Shaping a nanobody against a DUF1844 protein

The target, a DUF1844 domain-containing protein from Alphaproteobacteria (possibly one domain of it): MSPDSSNEPVDVRLTADEALVLFDLLSRWTEGADVARPTPEMFETSAEPIALVGLLSQLQKQLVAPFERDFAEQVDRARARLMASYGEDFQLGA

The starting nanobody: QVQLVESGGGLVQAGGSLRLSCAASGRTSGKGYMGWFRQAPGKERDIVAAISYLDDVTYYADSVKGRFTISRDNAKNTVYLQMNSLKPEDTAVYYCNAFSPSSPPSGGGDSWGQGTQVTVSS

Folding the sequences together gives this model.
């Protein structure tokens, strides 16, 4: 089954902080060298990393912050704000 | 481990056009974009345009939007910058490089090509 342009899109809203952190994470997983990334066993099928790459492409299209000189600092601040809101020890499935 | 050769620069009148080429050889692993950068005398090297490897997503600095177009020919491993409506303010040495936004290329520690001079006269 191939993607079809008639397939209706779903709009998703992220905060600016969420978008920056996700962009950085997905960029490292997809494009980074010598980066810890999920092994295939962490996914049910390859459909899941395919969907993550789709999200990265959309973030690439919408964000300009990655091209600013202080991008790394912006990401660090976004991480700090999210951890302040949810806790540094937050874990999926905990 | 990427070797980069820029070409296509020259002297042109304001309002004119130039097409820059960036021939890349070697592996760009760990880098999600190819970018064009420029450096005018006494200034830092600034990003001008970028294109992602993922889906050819493009970025342009505000100063060049609508005038410059970045493109890539994957078969030739070559990136182009079409520069239209050139202004004297575009005068600089233009460089290409592979980069990741989280680890942008530095002036001292990363490999840069020789660049190509673009001079726009008024």
């Amino acid at each position: 089954m191939s993607p079809d342009s008639s397939n209706e899109p779903v709009d998703v809203r992220l905060t600016a902080d969420e978008a920056l952190v996700l962009f950085d994470l997905l960029s490292r997983w997809t494009e980074g060298a010598d980066v810890a990334r999920p092994t295939p066993e962490m996914f049910e099928t390859s459909a899941e990393p395919i969907a993550l790459v789709g999200l990265l492409s959309q973030l690439q299209k919408q964000l300009v912050a990655p091209f600013e000189r202080d991008f790394a600092e912006q990401v660090d601040r976004a991480r700090a704000r999210l951890m302040a809101s949810y806790g540094e020890d937050f874990q999926l499935g905990a | 481990q990427v070797q980069l050769v820029e070409s296509g620069g020259g002297l042109v009148q304001a309002g004119g056009s130039l097409r820059l080429s960036c021939a890349a050889s070697g592996r760009t692993s760990g880098k999600g974009y190819m970018g064009w950068f420029r450096q005018a005398p006494g200034k830092e090297r600034d990003i001008v345009a970028a294109i992602s490897y993922l889906d050819d997503v493009t970025y342009y600095a505000d100063s060049v939007k609508g005038r410059f177009t970045i493109s890539r020919d994957n078969a030739k491993n070559t990136v182009y910058l079409q520069m239209n409506s050139l202004k004297p303010e575009d005068t600089a040495v233009y460089y290409c490089n592979a980069f990741s936004p989280s680890s942008p290329p530095s002036g001292g520690g990363d490999s840069w090509g020789q660049g190509t001079q673009v001079t726009v006269s008024s």

The site is mostly helical. Target Phe23, Asp24 and Glu31 lie in one stretch, while another runs from Val53 past Gln60 to Phe67, followed by a loop carrying Arg69. At the start, the nanobody's Tyr33, Ile47, Tyr59 and Phe99 surround target Phe67, its CDR2 loop lies along the helix bearing Gln60, and its framework Glu44 and Asp46 form salt bridges with target Arg69.

Every structure and outcome here is computed, so the verdicts come from prediction and not from an assay. Each variant is built on and compared with the template, the best design so far. Substitutions are always in the nanobody, and numbering is sequential along each chain.

Q: What does Asp55Asn/Pro101Ser/Pro105Tyr do?

A: Predicted affinity increases, and this becomes the template. In CDR3, Ser101 gives up proline's packing on target Pro66 and Phe71 to meet Phe23 and hydrogen-bond to Glu31. Serine offers a hydroxyl and a backbone NH, both of which proline lacks. Tyr105 reaches target Arg69, while Asn55 in CDR2 keeps the bond to target Ser57. No single substitution can claim the gain.

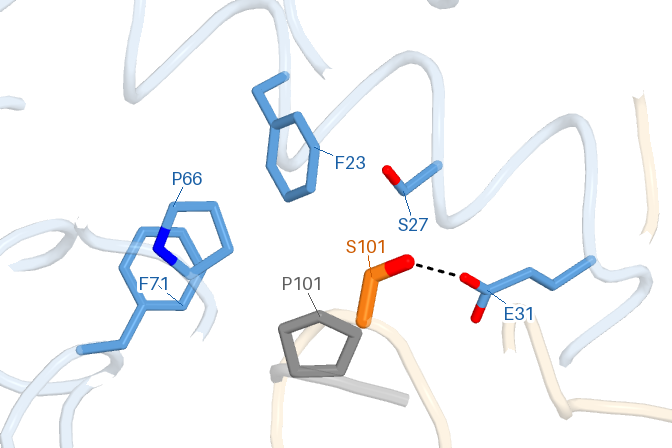
Pro101Ser near target Phe23, Glu31, Pro66 and Phe71, with the old side chain gray, the new one orange and target residues blue. In every panel, a dashed line is a polar contact in that particular model; the text goes by what most predictions agree on, which may be fewer bonds.

Q: How does Asn55Thr/Ser100Gly/Ser101Pro fare?

A: Predicted binding is about the same, so the template stays. Proline at 101 loses the bonds to target Glu31 but rests against Ser27, Arg28 and Gly32. Thr55 moves its hydrogen bond from target Ser57 to Gln60, and Gly100 gives up only a faint contact. Gains and losses may cancel.

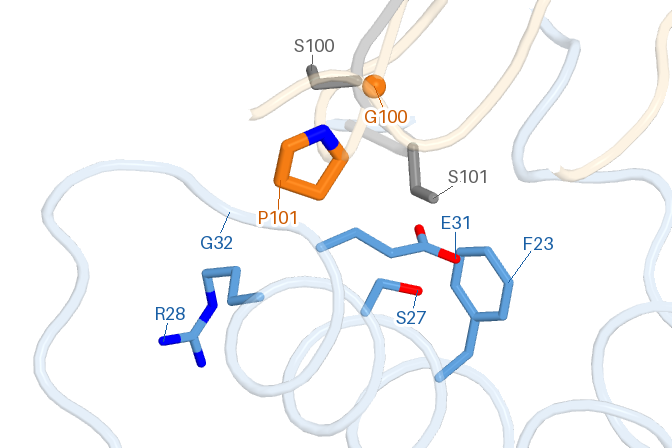
Ser101Pro and Ser100Gly beside target Ser27, Arg28 and Glu31.

Q: What about Gly30Pro/Tyr59Phe/Tyr105Phe?

A: This is expected to hurt badly. Both phenylalanines keep the tyrosines' packing, 59 on target Val64 and Phe67, and 105 on Arg69. The visible loss is in CDR1, where Gly30 had a backbone hydrogen bond with target Glu31. Proline's rigid backbone is a plausible cause, though the missing hydroxyls could also matter.

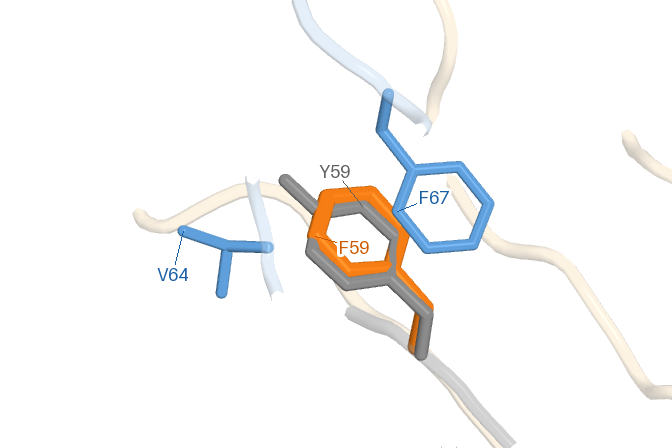
Tyr59Phe with target Val64 and Phe67.

Q: What happens with Tyr33Ser/Val57Gln/Tyr59Met?

A: Predicted affinity falls steeply, and no reliable binding arrangement emerges. Two rings that lay against target Phe67 go at once, along with the valine touching target Gln60 and Lys61. Stripping that cover may be the problem, but there are no trustworthy new contacts to check.

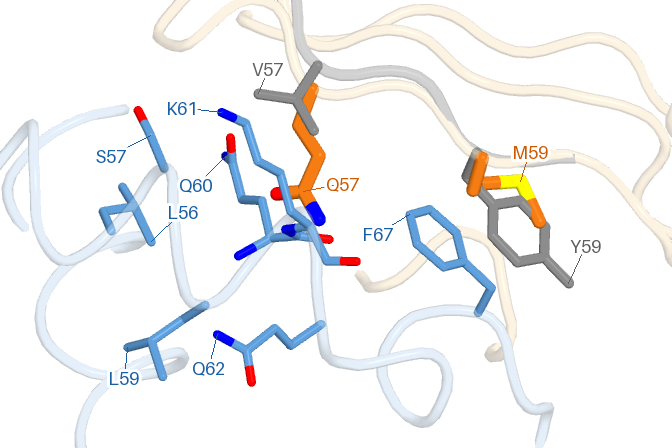
Val57Gln and Tyr59Met, laid onto the template's pose, near target Gln60, Lys61 and Phe67.

Q: And Ser29Asn/Gly30Pro/Tyr105Ile?

A: It is predicted to diminish binding greatly. Pro30 again loses the backbone bond with target Glu31, and Asn29 makes no lasting contact. Ile105 shifts from target Arg69 to Phe67, leaving nanobody Ser106 to meet the arginine. A second large drop with Pro30 adds to the suspicion against it.

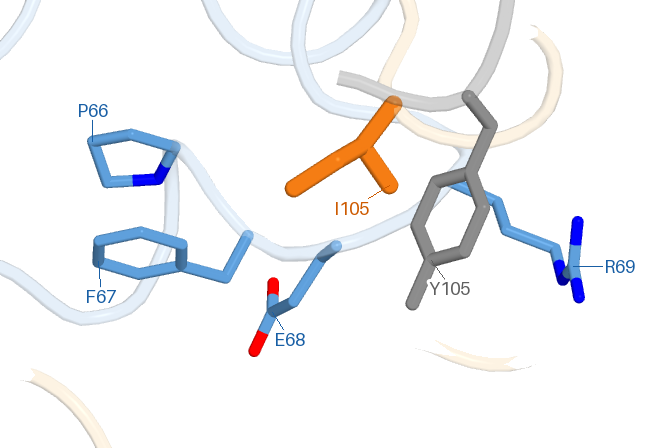
Tyr105Ile near target Phe67 and Arg69.

Q: What comes of Gly30Tyr/Tyr33Val/Tyr105Trp?

A: Predicted binding is far weaker, and the complex cannot be modelled with confidence. A bulky ring replaces the glycine beside target Glu31, valine offers target Phe67 less surface, and a larger ring takes the position facing target Arg69. Any of these could disturb the fit.

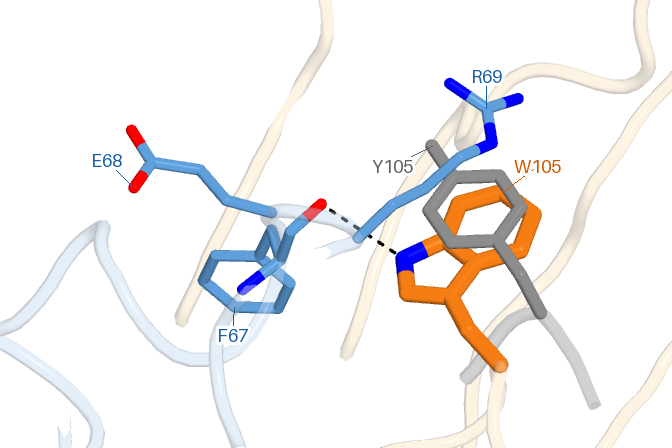
Tyr105Trp with target Phe67, Glu68 and Arg69.

Q: How about Gly32Thr/Leu54Arg/Phe99Asn?

A: The set is expected to hurt considerably. Thr32 gains a hydrogen bond to target Glu31, but Gly30 loses its own. Arg54 keeps only target Val53 of leucine's two partners, dropping Leu56, and Asn99 leaves target Phe67. New polar bonds, including two from CDR3, apparently cannot repay the lost hydrophobic packing.

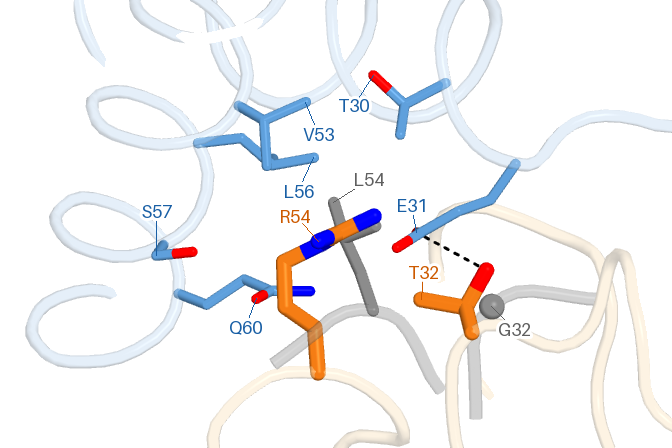
Leu54Arg and Gly32Thr with target Glu31, Val53 and Leu56.

Q: What does Val57Thr/Ser100Asn/Gly109Ala do?

A: Predicted affinity is essentially unchanged, and the template stands. Threonine, similar in shape to valine, still leans on target Lys61 but leaves Gln60. Asn100 only grazes target Glu31, as serine did, and position 109 stays off the interface.

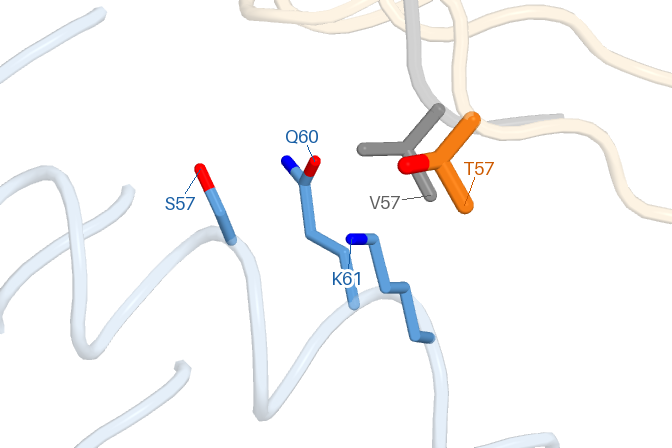
Val57Thr beside target Gln60 and Lys61.

Q: What follows from Tyr33Met/Ser52Val/Leu54Tyr?

A: A large loss of binding is predicted, with no dependable pose. Methionine removes a ring from target Phe67, valine removes a hydroxyl near target Gln60, and tyrosine adds bulk where leucine fitted against target Val53 and Leu56. Crowding in CDR2 is possible but unproven.

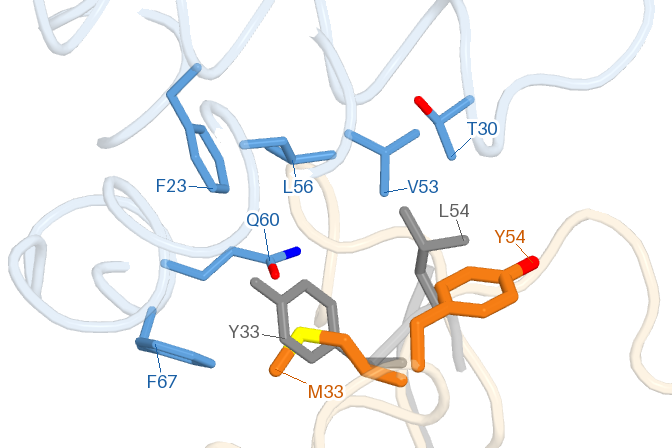
Leu54Tyr and Tyr33Met near target Val53, Leu56 and Phe67.

Q: How does Lys31Phe/Ser101Arg/Pro104Ala fare?

A: Predicted affinity decreases. Arg101 touches far more of the target than serine did, including salt bridges to Asp24 and Glu31, but it also sits near the like charge of target Arg28. Ala104 loses proline's contact with target Phe67, and Phe31, like the lysine before it, just brushes target Glu31. Repulsion or lost packing may outweigh the new bridges.

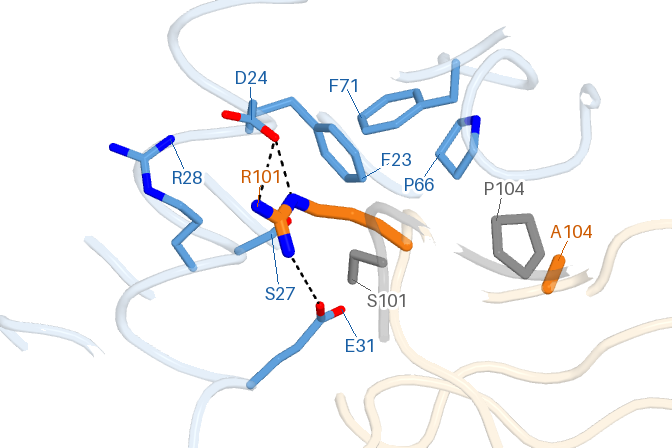
Ser101Arg and Pro104Ala with target Asp24, Arg28, Glu31 and Pro66.

Q: What about Gly32His/Asn55Pro/Tyr59Asn?

A: This is predicted to diminish binding sharply. His32 meets target Thr30 and Glu31 while Gly30's backbone bond disappears, and Pro55 cannot donate a hydrogen bond to target Ser57. Asn59 bonds to target Gln60 and still touches Phe67, but loses Val64. A small amide is probably a poor substitute for a ring here.

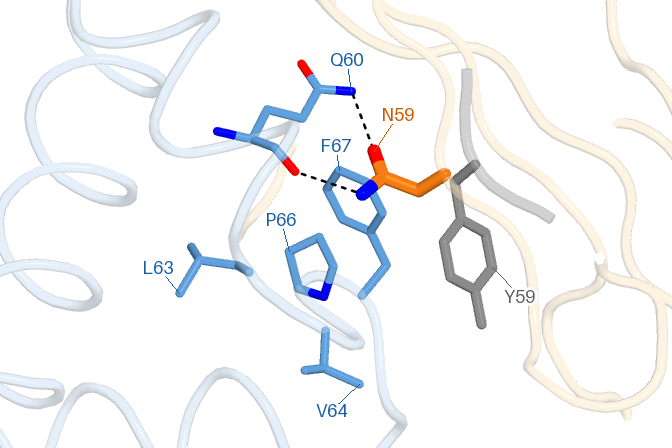
Tyr59Asn with target Gln60, Val64 and Phe67.

Q: What happens with Ser29Glu/Gly32Gln/Tyr33Phe?

A: Predicted affinity drops a long way. Phe33 holds target Phe67 and adds Gln60, Glu29 finds no steady partner, and Gln32 bonds to target Ser27. Meanwhile nanobody Gly30 and Ser101 both lose their bonds to target Glu31. A side chain at 32 may disrupt this corner, as all three replacements of that glycine suggest.

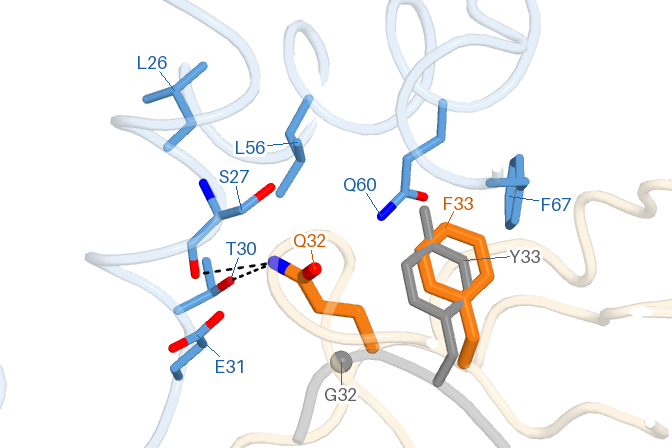
Gly32Gln and Tyr33Phe with target Ser27, Glu31, Gln60 and Phe67.

Q: And Val57Thr/Ser100Asn/Ser102Asn?

A: It is predicted to boost binding, and becomes the template. Thr57 and Asn100 behave as they did in the neutral variant with Gly109Ala, which points to Asn102. Where serine only skimmed target Asp24 and Phe71, the longer amide hydrogen-bonds to Asp24 and nestles against Ser27 and Phe71. Nanobody Asn55 adds a bond to the backbone of target Ser57. Gly30's bond to target Glu31 is lost, so that bond alone cannot explain the earlier drops.

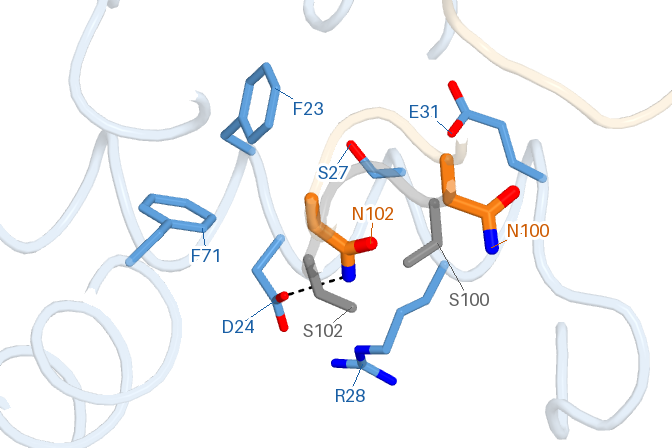
Ser102Asn and Ser100Asn near target Asp24, Ser27, Glu31 and Phe71.

Q: What comes of Tyr33Gly/Thr57Ala/Pro104Val?

A: These are expected to hurt severely. Gly33 abandons target Gln60 and Phe67, and Ala57 hardly reaches target Lys61. Val104 gains a backbone bond with target Pro66 and contact with Phe67, but nanobody Ile47 and Phe99 both lose that ring. The cluster around it seems to loosen.

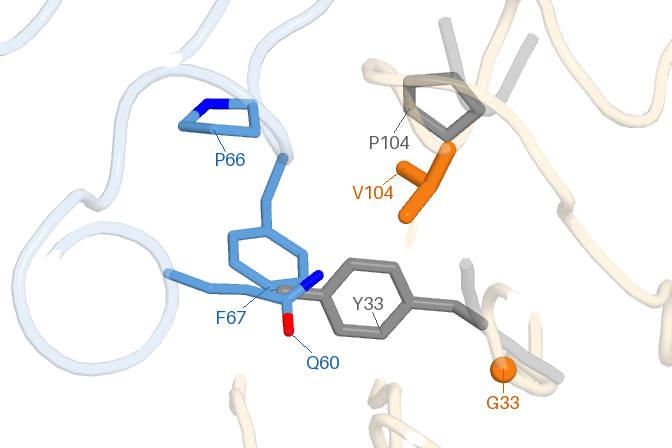
Pro104Val and Tyr33Gly with target Gln60, Pro66 and Phe67.

Q: How about Tyr33Met/Leu54Phe/Thr57Ile?

A: Predicted binding weakens. Met33 keeps target Phe67 but not Gln60, and Ile57 spreads from target Lys61 onto Ser57 and Gln60. Phe54, however, loses all of leucine's contacts with target Val53, Leu56 and Ser57, and nanobody Ser52 and Asn55 each lose a hydrogen bond. The larger side chains may unseat CDR2.

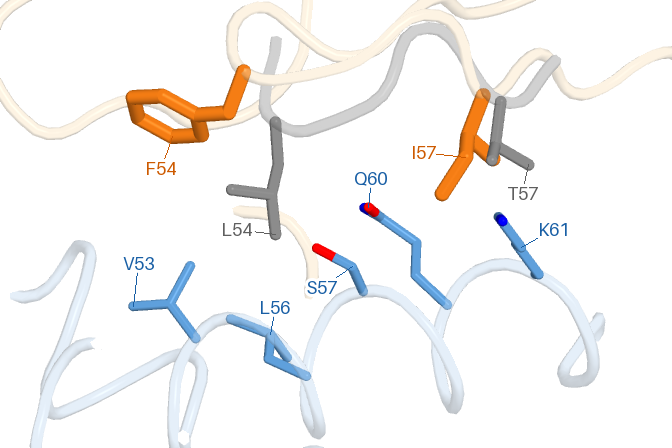
Leu54Phe and Thr57Ile along target Val53, Leu56, Ser57 and Lys61.

Q: What does Tyr33His/Tyr53Leu/Gly108Asp do?

A: It is expected to help, and becomes the template. His33 keeps a smaller ring on target Phe67 while releasing Gln60. Nanobody Ala50 now reaches target Phe67, and Pro104 settles on target Pro66, perhaps reflecting a closer fit. Positions 53 and 108 make no steady contact before or after, so the contacts leave any role for them unexplained.

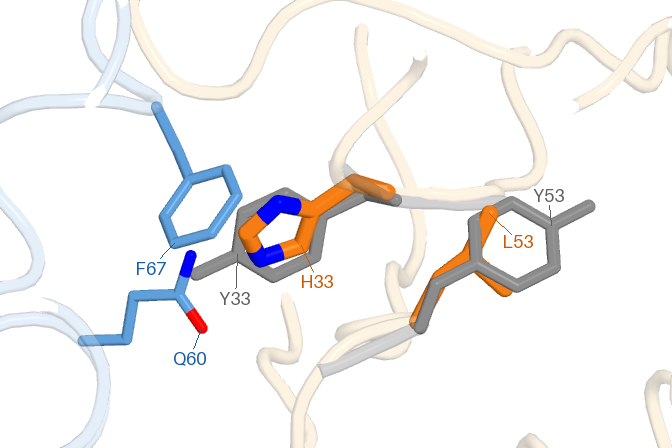
Tyr33His and Tyr53Leu with target Gln60 and Phe67.

Q: What follows from Leu54Tyr/Ser101Asn/Tyr105Gly?

A: Predicted affinity decreases greatly, and the pose becomes uncertain. Three contact points change together: the leucine on target Val53 and Leu56, the serine bonded to target Glu31, and the tyrosine on target Arg69. Their effects cannot be separated.

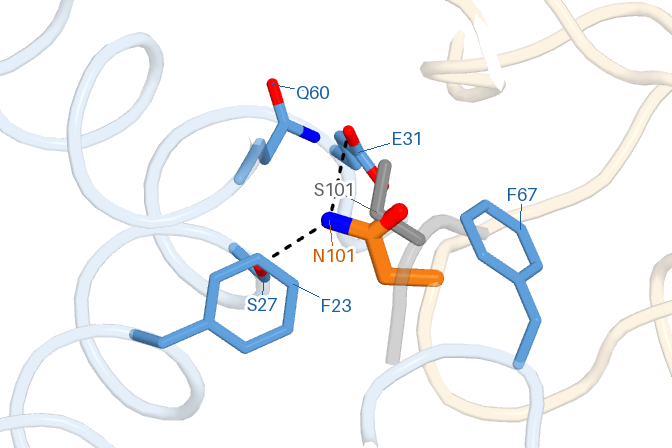
Ser101Asn near target Phe23, Ser27 and Glu31.

The best design overall carries Tyr33His/Tyr53Leu/Asp55Asn/Val57Thr/Ser100Asn/Pro101Ser/Ser102Asn/Pro105Tyr/Gly108Asp. It has a confidently modelled interface and is predicted to bind far better than the start.

Its sequence: QVQLVESGGGLVQAGGSLRLSCAASGRTSGKGHMGWFRQAPGKERDIVAAISLLNDTTYYADSVKGRFTISRDNAKNTVYLQMNSLKPEDTAVYYCNAFNSNSPYSGDGDSWGQGTQVTVSS

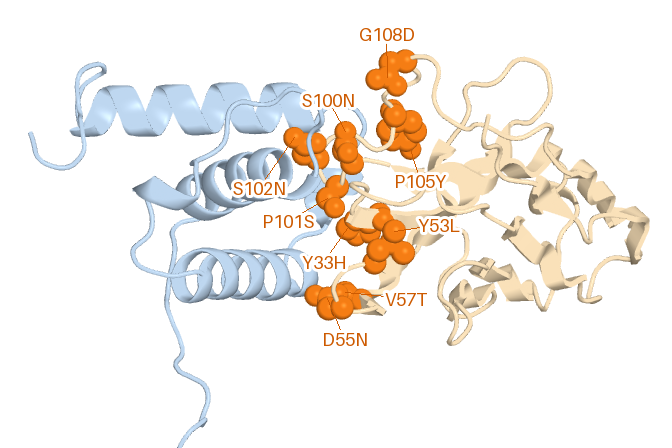
The final complex, with the target pale blue, the nanobody pale orange and side chains that differ from the start as orange spheres.

So what does this target want? The predictions favor close packing around its Phe67, supplied by nanobody His33, Ile47, Ala50, Tyr59, Phe99 and Pro104, with rings at 33, 59 and 99. Along the neighboring helix they favor leucine at 54 against target Val53 and Leu56, small hydrogen-bonding side chains at 52 and 55 for target Gln60 and Ser57, and threonine or valine at 57 against target Lys61.

In CDR3, the best-supported single gain is asparagine at 102, facing target Asp24. Serine at 101 suits target Glu31, although a variant with proline there did about as well. Tyr105 joins the untested framework residues Glu44, Arg45 and Asp46 around target Arg69.

The predictions argue against replacing nanobody Gly30 or Gly32, putting a ring or arginine at 54, and trading hydrophobic packing for extra polar bonds. These warnings all come from combined substitutions, so they are trends and not verdicts on single residues.